# Editing a minibinder against a DUF5071 domain-containing protein

The target is a DUF5071 domain-containing protein from Eubacteriales.

Target sequence: MILNDSMYKIEEIYNKLNCNNSVETQSEGKKLARNILDLSLLIQPDDAMMAWENCAVVLSEKSDGELAPYSEKLLEWLQDINWDGAQIILNRLKHCYDERLAISLEKAVADAQKMPQEYGLMWLDYLSELLDNTVITNKLSRKTAALLQKHYHNWTFWYEE

Starting binder: MSEGKKENLKRTLKKKLAPIAVVLAAKIVVAGAAAKESGSKEDIERLIKLINNYIDVQSKISA

Every structure here is computed, so every effect on binding is a prediction rather than a measurement.

## Mutant 1

Q: I'm curious: do N to P at position 8 and L to R at position 13 leave the target bound more firmly?

A: No, far less firmly, with no reliable pose predicted. In the binder's first helix, N8 only grazes the target, while L13 nestles against target E118, Y119, M122 and W158. Proline may disrupt the helix, and arginine may bury a charge among greasy side chains. The parent sequence, meaning the best design so far, remains the starting binder.

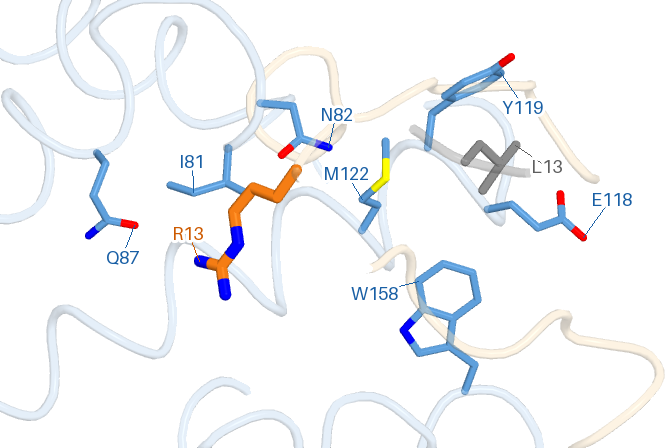
L to R at position 13, overlaid on the parent's pose near target Y119, M122 and W158, with the old side chain gray, the new orange and target residues blue. In every panel, a dashed line is a polar contact in that particular model; only those that persist from model to model count as bonds in the text.

## Mutant 2

Q: Which direction does binding move with N to D at position 53 and K to R at position 60?

A: Downward, in the prediction. On the binder's second helix, D53 still rests against target Y159, and R60 keeps the salt bridge to target E118 but shifts its packing to target Q117. Binder R46 stops packing against target E161. Neither edit can be singled out, and both are dropped.

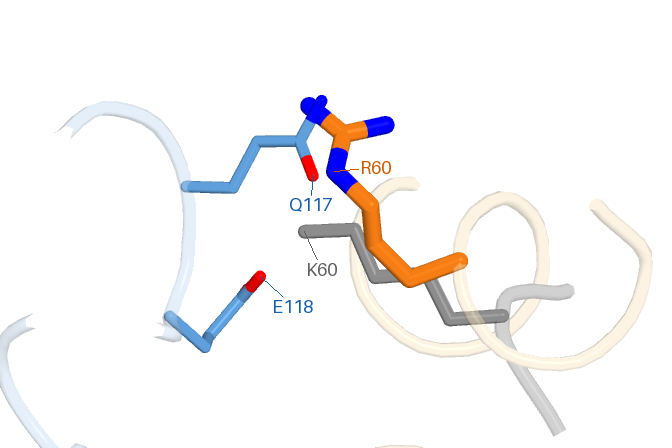
K to R at position 60, beside target Q117 and E118.

## Mutant 3

Q: G to W at position 4: good idea or bad idea for binding?

A: Neither, really. Predicted binding holds steady. Glycine only skims target M49, whereas tryptophan lies against target M49, W52 and W83. However, hydrogen bonds from binder L9 to target D80 and binder T12 to target N82 disappear, perhaps cancelling the gain. The parent sequence keeps G4.

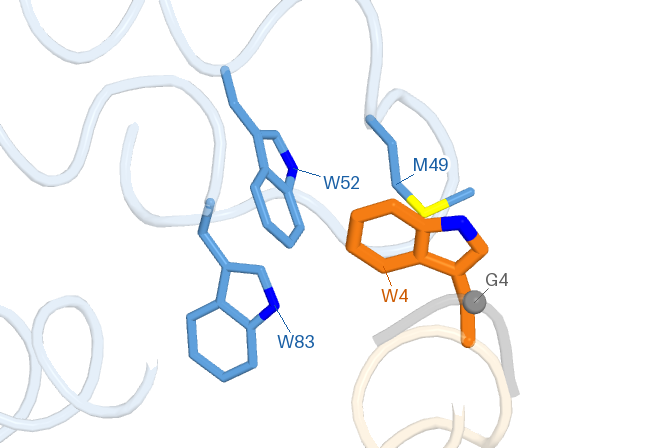
G to W at position 4, with target M49, W52 and W83.

## Mutant 4

Q: So if I introduce K to F at position 16, does binding go down?

A: Yes, predicted binding drops sharply, and no convincing complex emerges. Binder K16, in the first helix, lies along target M122 and W158 and forms a salt bridge with target D125. Phenylalanine is greasy but cannot pair with an acid, which suggests the charge matters. K16 stays.

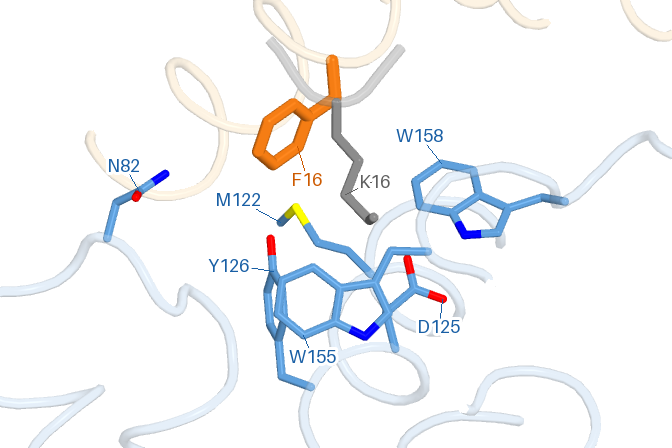
K to F at position 16, near target M122, D125 and W158.

## Mutant 5

Q: Would you kindly tell me whether T to Y at position 12 makes binding tighter or looser?

A: Much looser, by prediction, with the binder's placement uncertain. Binder T12, in the first helix, hydrogen bonds to target D80 and N82 and touches target M122. Tyrosine also has a hydroxyl, but probably holds it too far out to make those bonds. The edit is dropped.

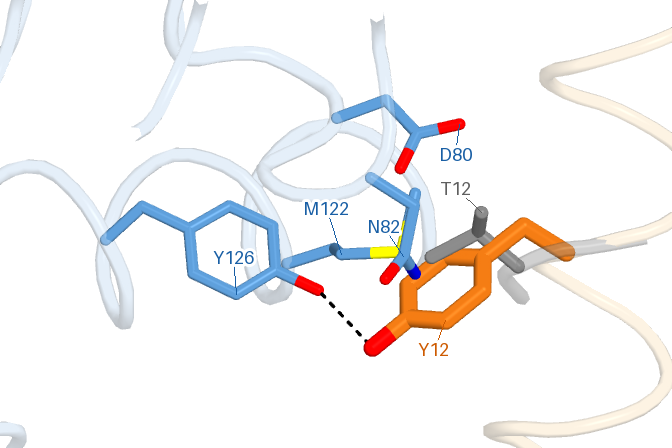
T to Y at position 12, near target D80, N82 and M122.

## Mutant 6

Q: Is binding impaired by L to M at position 9 and P to E at position 19?

A: Not at all; it is predicted to improve. Binder M9 keeps leucine's contacts with target D80, W83 and Y119, trading target M122 for Q79. Binder position 19 hardly reaches target T156 either way, but removing proline may steady the first helix. Binder K27 also gains a salt bridge to target E161, while binder L24 leaves target Y159. The credit cannot be divided, and both edits enter the parent sequence.

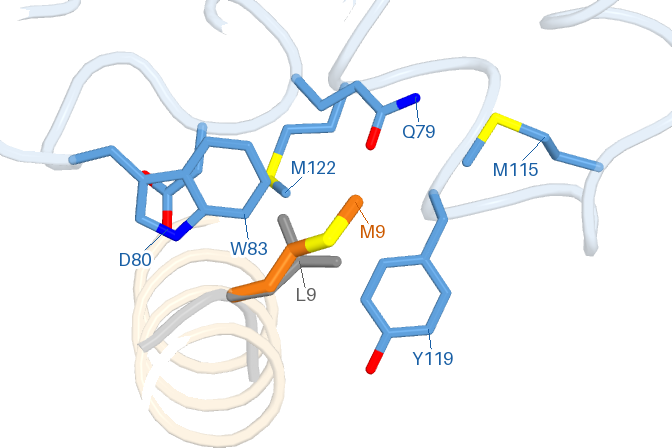
L to M at position 9, among target Q79, D80, W83 and Y119.

## Mutant 7

Q: I'd appreciate your insight: does K to W at position 5 leave the target bound more firmly?

A: No, less firmly, as modeled. Binder K5, early in the first helix, rests on target W52 and W83. Tryptophan keeps only the W83 contact, and binder M1 loses its own hold on that residue. A slender, flexible chain seems to fit these rings better, and K5 stays.

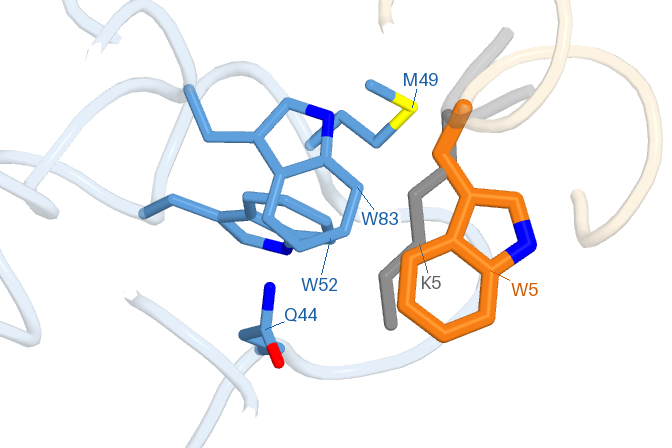
K to W at position 5, near target Q44, W52 and W83.

## Mutant 8

Q: Which way does binding move with T to Y at position 12 and K to R at position 27?

A: Downward, computationally. Binder Y12 touches target N82 and M122 but loses threonine's hydrogen bonds, and binder M9 loses its backbone bond to target D80. Binder R27 keeps the bridge to target E161 and adds contact with target F157. Given mutant 5, tyrosine is the likelier cause. Neither edit is kept.

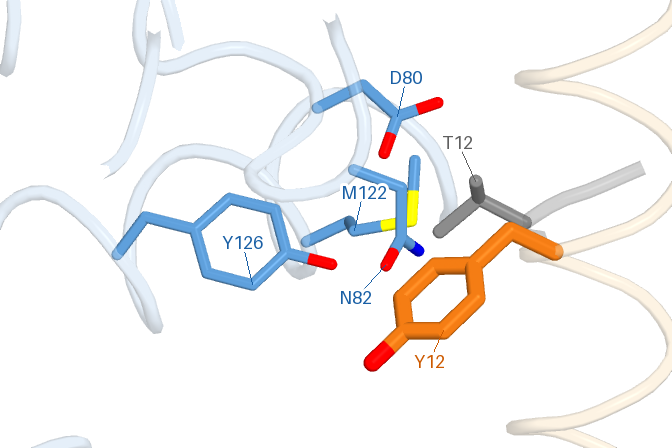
T to Y at position 12, with target D80, N82, M122 and Y126.

## Mutant 9

Q: Hey, K to Q at position 27: good idea or bad idea?

A: Neither; expected binding is about the same. Late in the first helix, glutamine gives up lysine's salt bridge to target E161 and merely brushes target F157. Binder R46 loses its bridge to that glutamate too, so these pairings appear dispensable here. The parent sequence is unchanged.

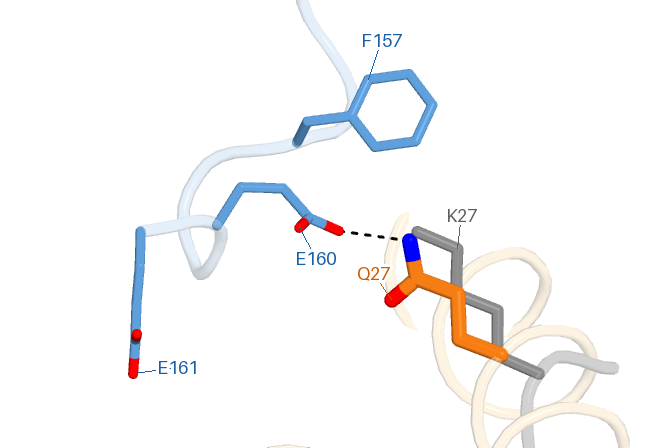
K to Q at position 27, near target F157, E160 and E161.

## Mutant 10

Q: If I introduce N to V at position 53, does binding go down?

A: No, it holds steady in the prediction. Valine sits against target Y159 just as asparagine does, suggesting this contact needs no polar group. Binder K27 parts from target E161, again without evident cost. The parent sequence keeps N53.

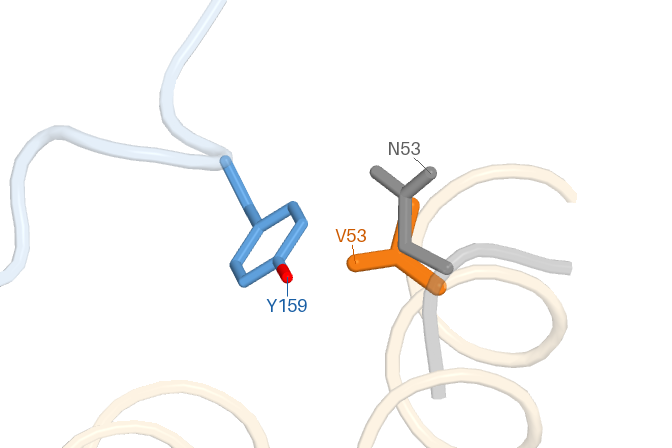
N to V at position 53, beside target Y159.

## Mutant 11

Q: Could you tell me whether the mutant with K to R at position 16 binds more tightly or more loosely than the parent sequence?

A: More tightly, the prediction says. Arginine preserves lysine's packing against target M122 and W158, its salt bridge to target D125 and its hydrogen bond to the backbone of target W155. It adds packing against W155 and a hydrogen bond to target Y126, while binder L50 reaches target E161. Arginine's broad, flat tip can plausibly serve more partners at once. R16 joins the parent sequence.

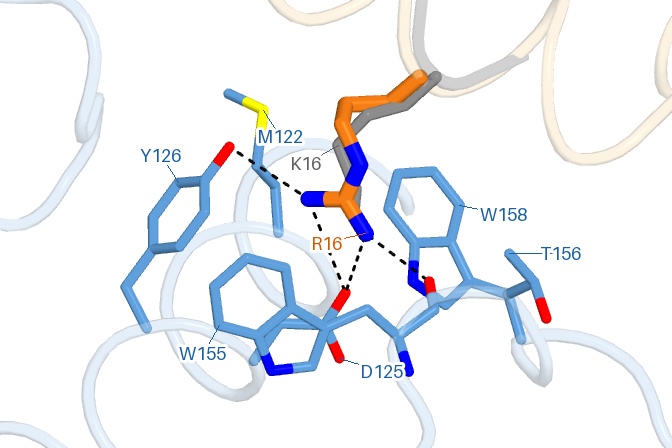
K to R at position 16, among target D125, Y126, W155 and W158.

## Mutant 12

Q: Is binding impaired by R to N at position 46?

A: Yes, predicted binding is impaired. Binder R46 reaches from the second helix to pair with target E161, while the shorter, neutral asparagine finds no lasting partner. Binder K27 switches from target E161 to E160, and binder K49 also lets go. The lost bridge alone is an incomplete explanation, since mutant 9 tolerates that loss. R46 stays.

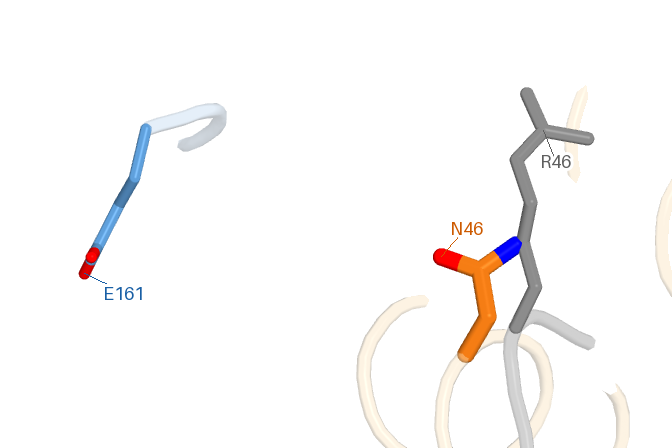
R to N at position 46, with target E161.

## Mutant 13

Q: I wonder, does K to T at position 27 leave the target bound more firmly?

A: No, the modeled grip is weaker. Threonine scarcely reaches target E160, and target E161 loses binder residues 27, 46 and 50, though it gains a bridge to binder K49. Since glutamine is tolerated in an earlier parent sequence, charge alone seems unlikely to explain this. Threonine's branched side chain may suit the helix poorly. K27 stays.

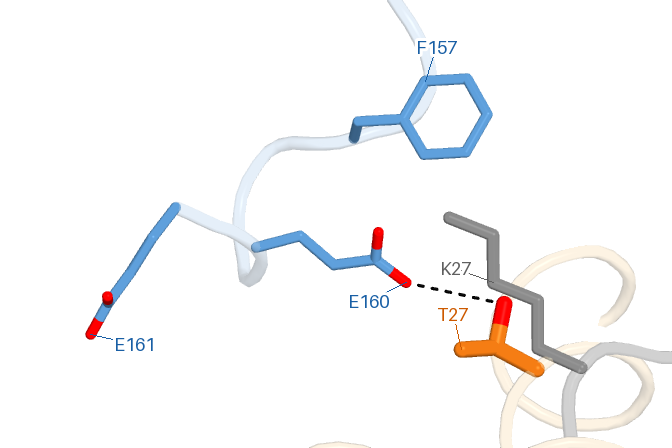
K to T at position 27, near target F157, E160 and E161.

## Mutant 14

Q: Which direction does binding move with R to P at position 16?

A: Steeply downward, with no dependable pose predicted. Proline cannot reproduce arginine's network with target M122, D125, Y126, W155 and W158. It also lacks the backbone hydrogen a helix needs, so it probably distorts the main binding surface. R16 stays.

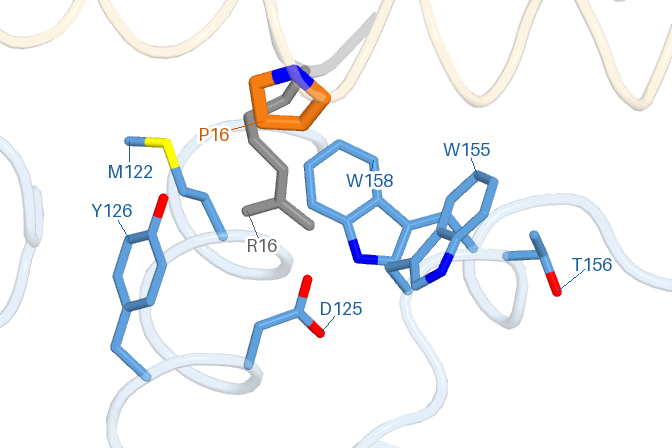
R to P at position 16, near target D125, Y126, W155 and W158.

## Mutant 15

Q: L to A at position 13 plus K to A at position 60: good idea or bad idea?

A: Bad idea; predicted binding drops. Binder A13 still touches target Y119 and M122 but falls short of target E118 and W158. Binder A60 cannot form lysine's salt bridge to target E118. Either loss could be responsible, and neither edit is kept.

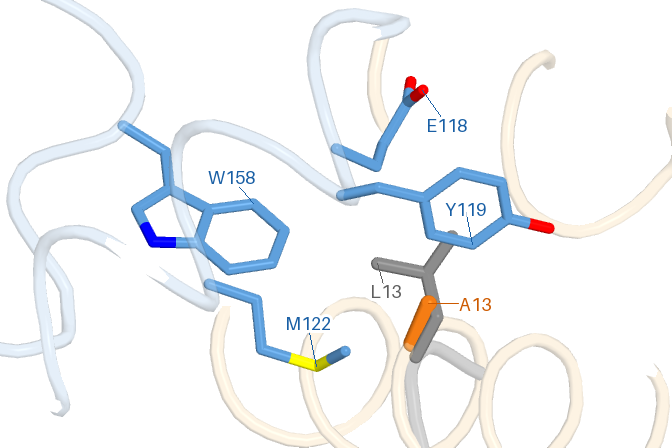
L to A at position 13, among target E118, Y119, M122 and W158.

## Mutant 16

Q: So with R to K at position 16 and I to V at position 20, does binding go down?

A: Yes, it is expected to drop. Lysine keeps the bridge to target D125 but loses the hydrogen bonds to target Y126 and W155. Valine, like isoleucine, meets target T156, W158 and Y159, though binder L17 slips off target W158. Mutant 11 suggests that losing arginine contributes, while valine's share is unknown. Both edits are dropped.

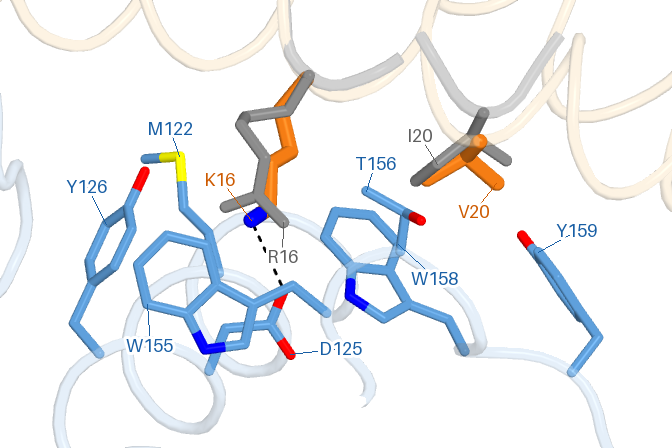
R to K at position 16 and I to V at position 20, with target D125, Y126, W158 and Y159.

## Mutant 17

Q: Would you tell me whether L to D at position 17 and K to H at position 27 make binding tighter or looser?

A: Far looser, unfortunately, in the prediction. Binder L17 leans on target W158 and binder K27 pairs with target E161, but neither replacement holds a contact. Binder M9, L13 and R16 each lose an interaction too. An acid beside the target's tryptophan may unsettle the whole helix face, though neither edit is tested alone. Both are dropped.

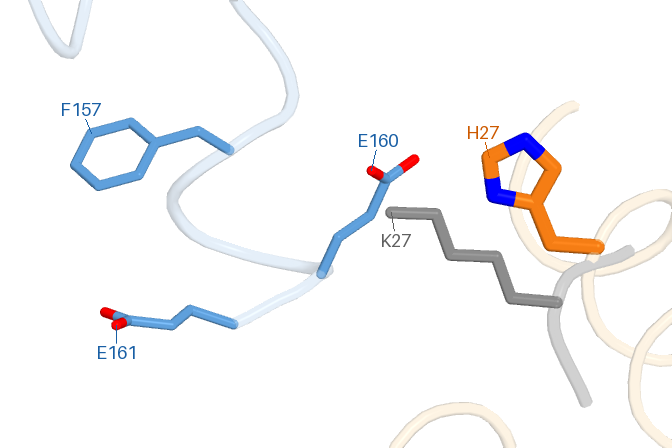
K to H at position 27, near target F157, E160 and E161.

## What this target wants from a binder

The best design overall is mutant 11: MSEGKKENMKRTLKKRLAEIAVVLAAKIVVAGAAAKESGSKEDIERLIKLINNYIDVQSKISA

It carries L to M at position 9, K to R at position 16 and P to E at position 19. It is predicted to bind far better than the starting binder, with a confidently modeled interface.

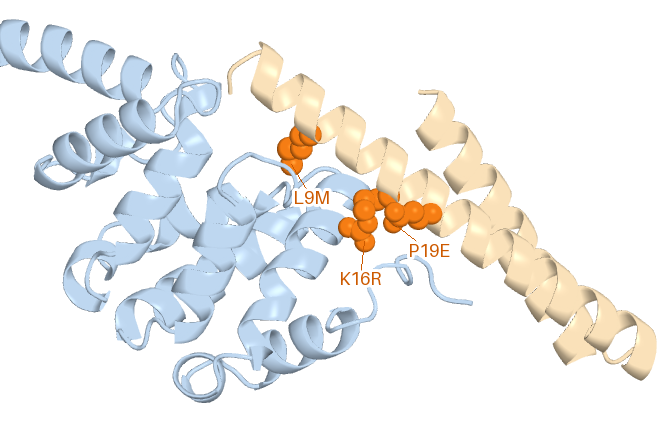
The final complex, with the target pale blue, the binder pale orange and side chains that differ from the start as orange spheres.

The predictions favor an interface carried by the binder's first helix. Position 16 does best as arginine, which reaches target D125, Y126 and W155 together. Position 12 suits a small hydrogen-bonding threonine facing target D80 and N82. Hydrophobic binder residues M9, L13, L17 and I20 cover the target's surface from W83 through Y119 and M122 to W158 and Y159, and binder position 5 prefers lysine to tryptophan.

Around that core, the predictions favor keeping binder K27 and R46 near target E161 and, more tentatively, binder K60 near target E118, although not every salt bridge is essential. Binder positions 4, 27 and 53 tolerate tryptophan, glutamine and valine respectively, without gain.

The modeled results argue against aromatic rings at binder positions 5, 12 and 16, proline at 16 and threonine at 27. Paired edits also caution, less certainly, against proline at 8, shrinking L13, or putting a charge at 13 or 17.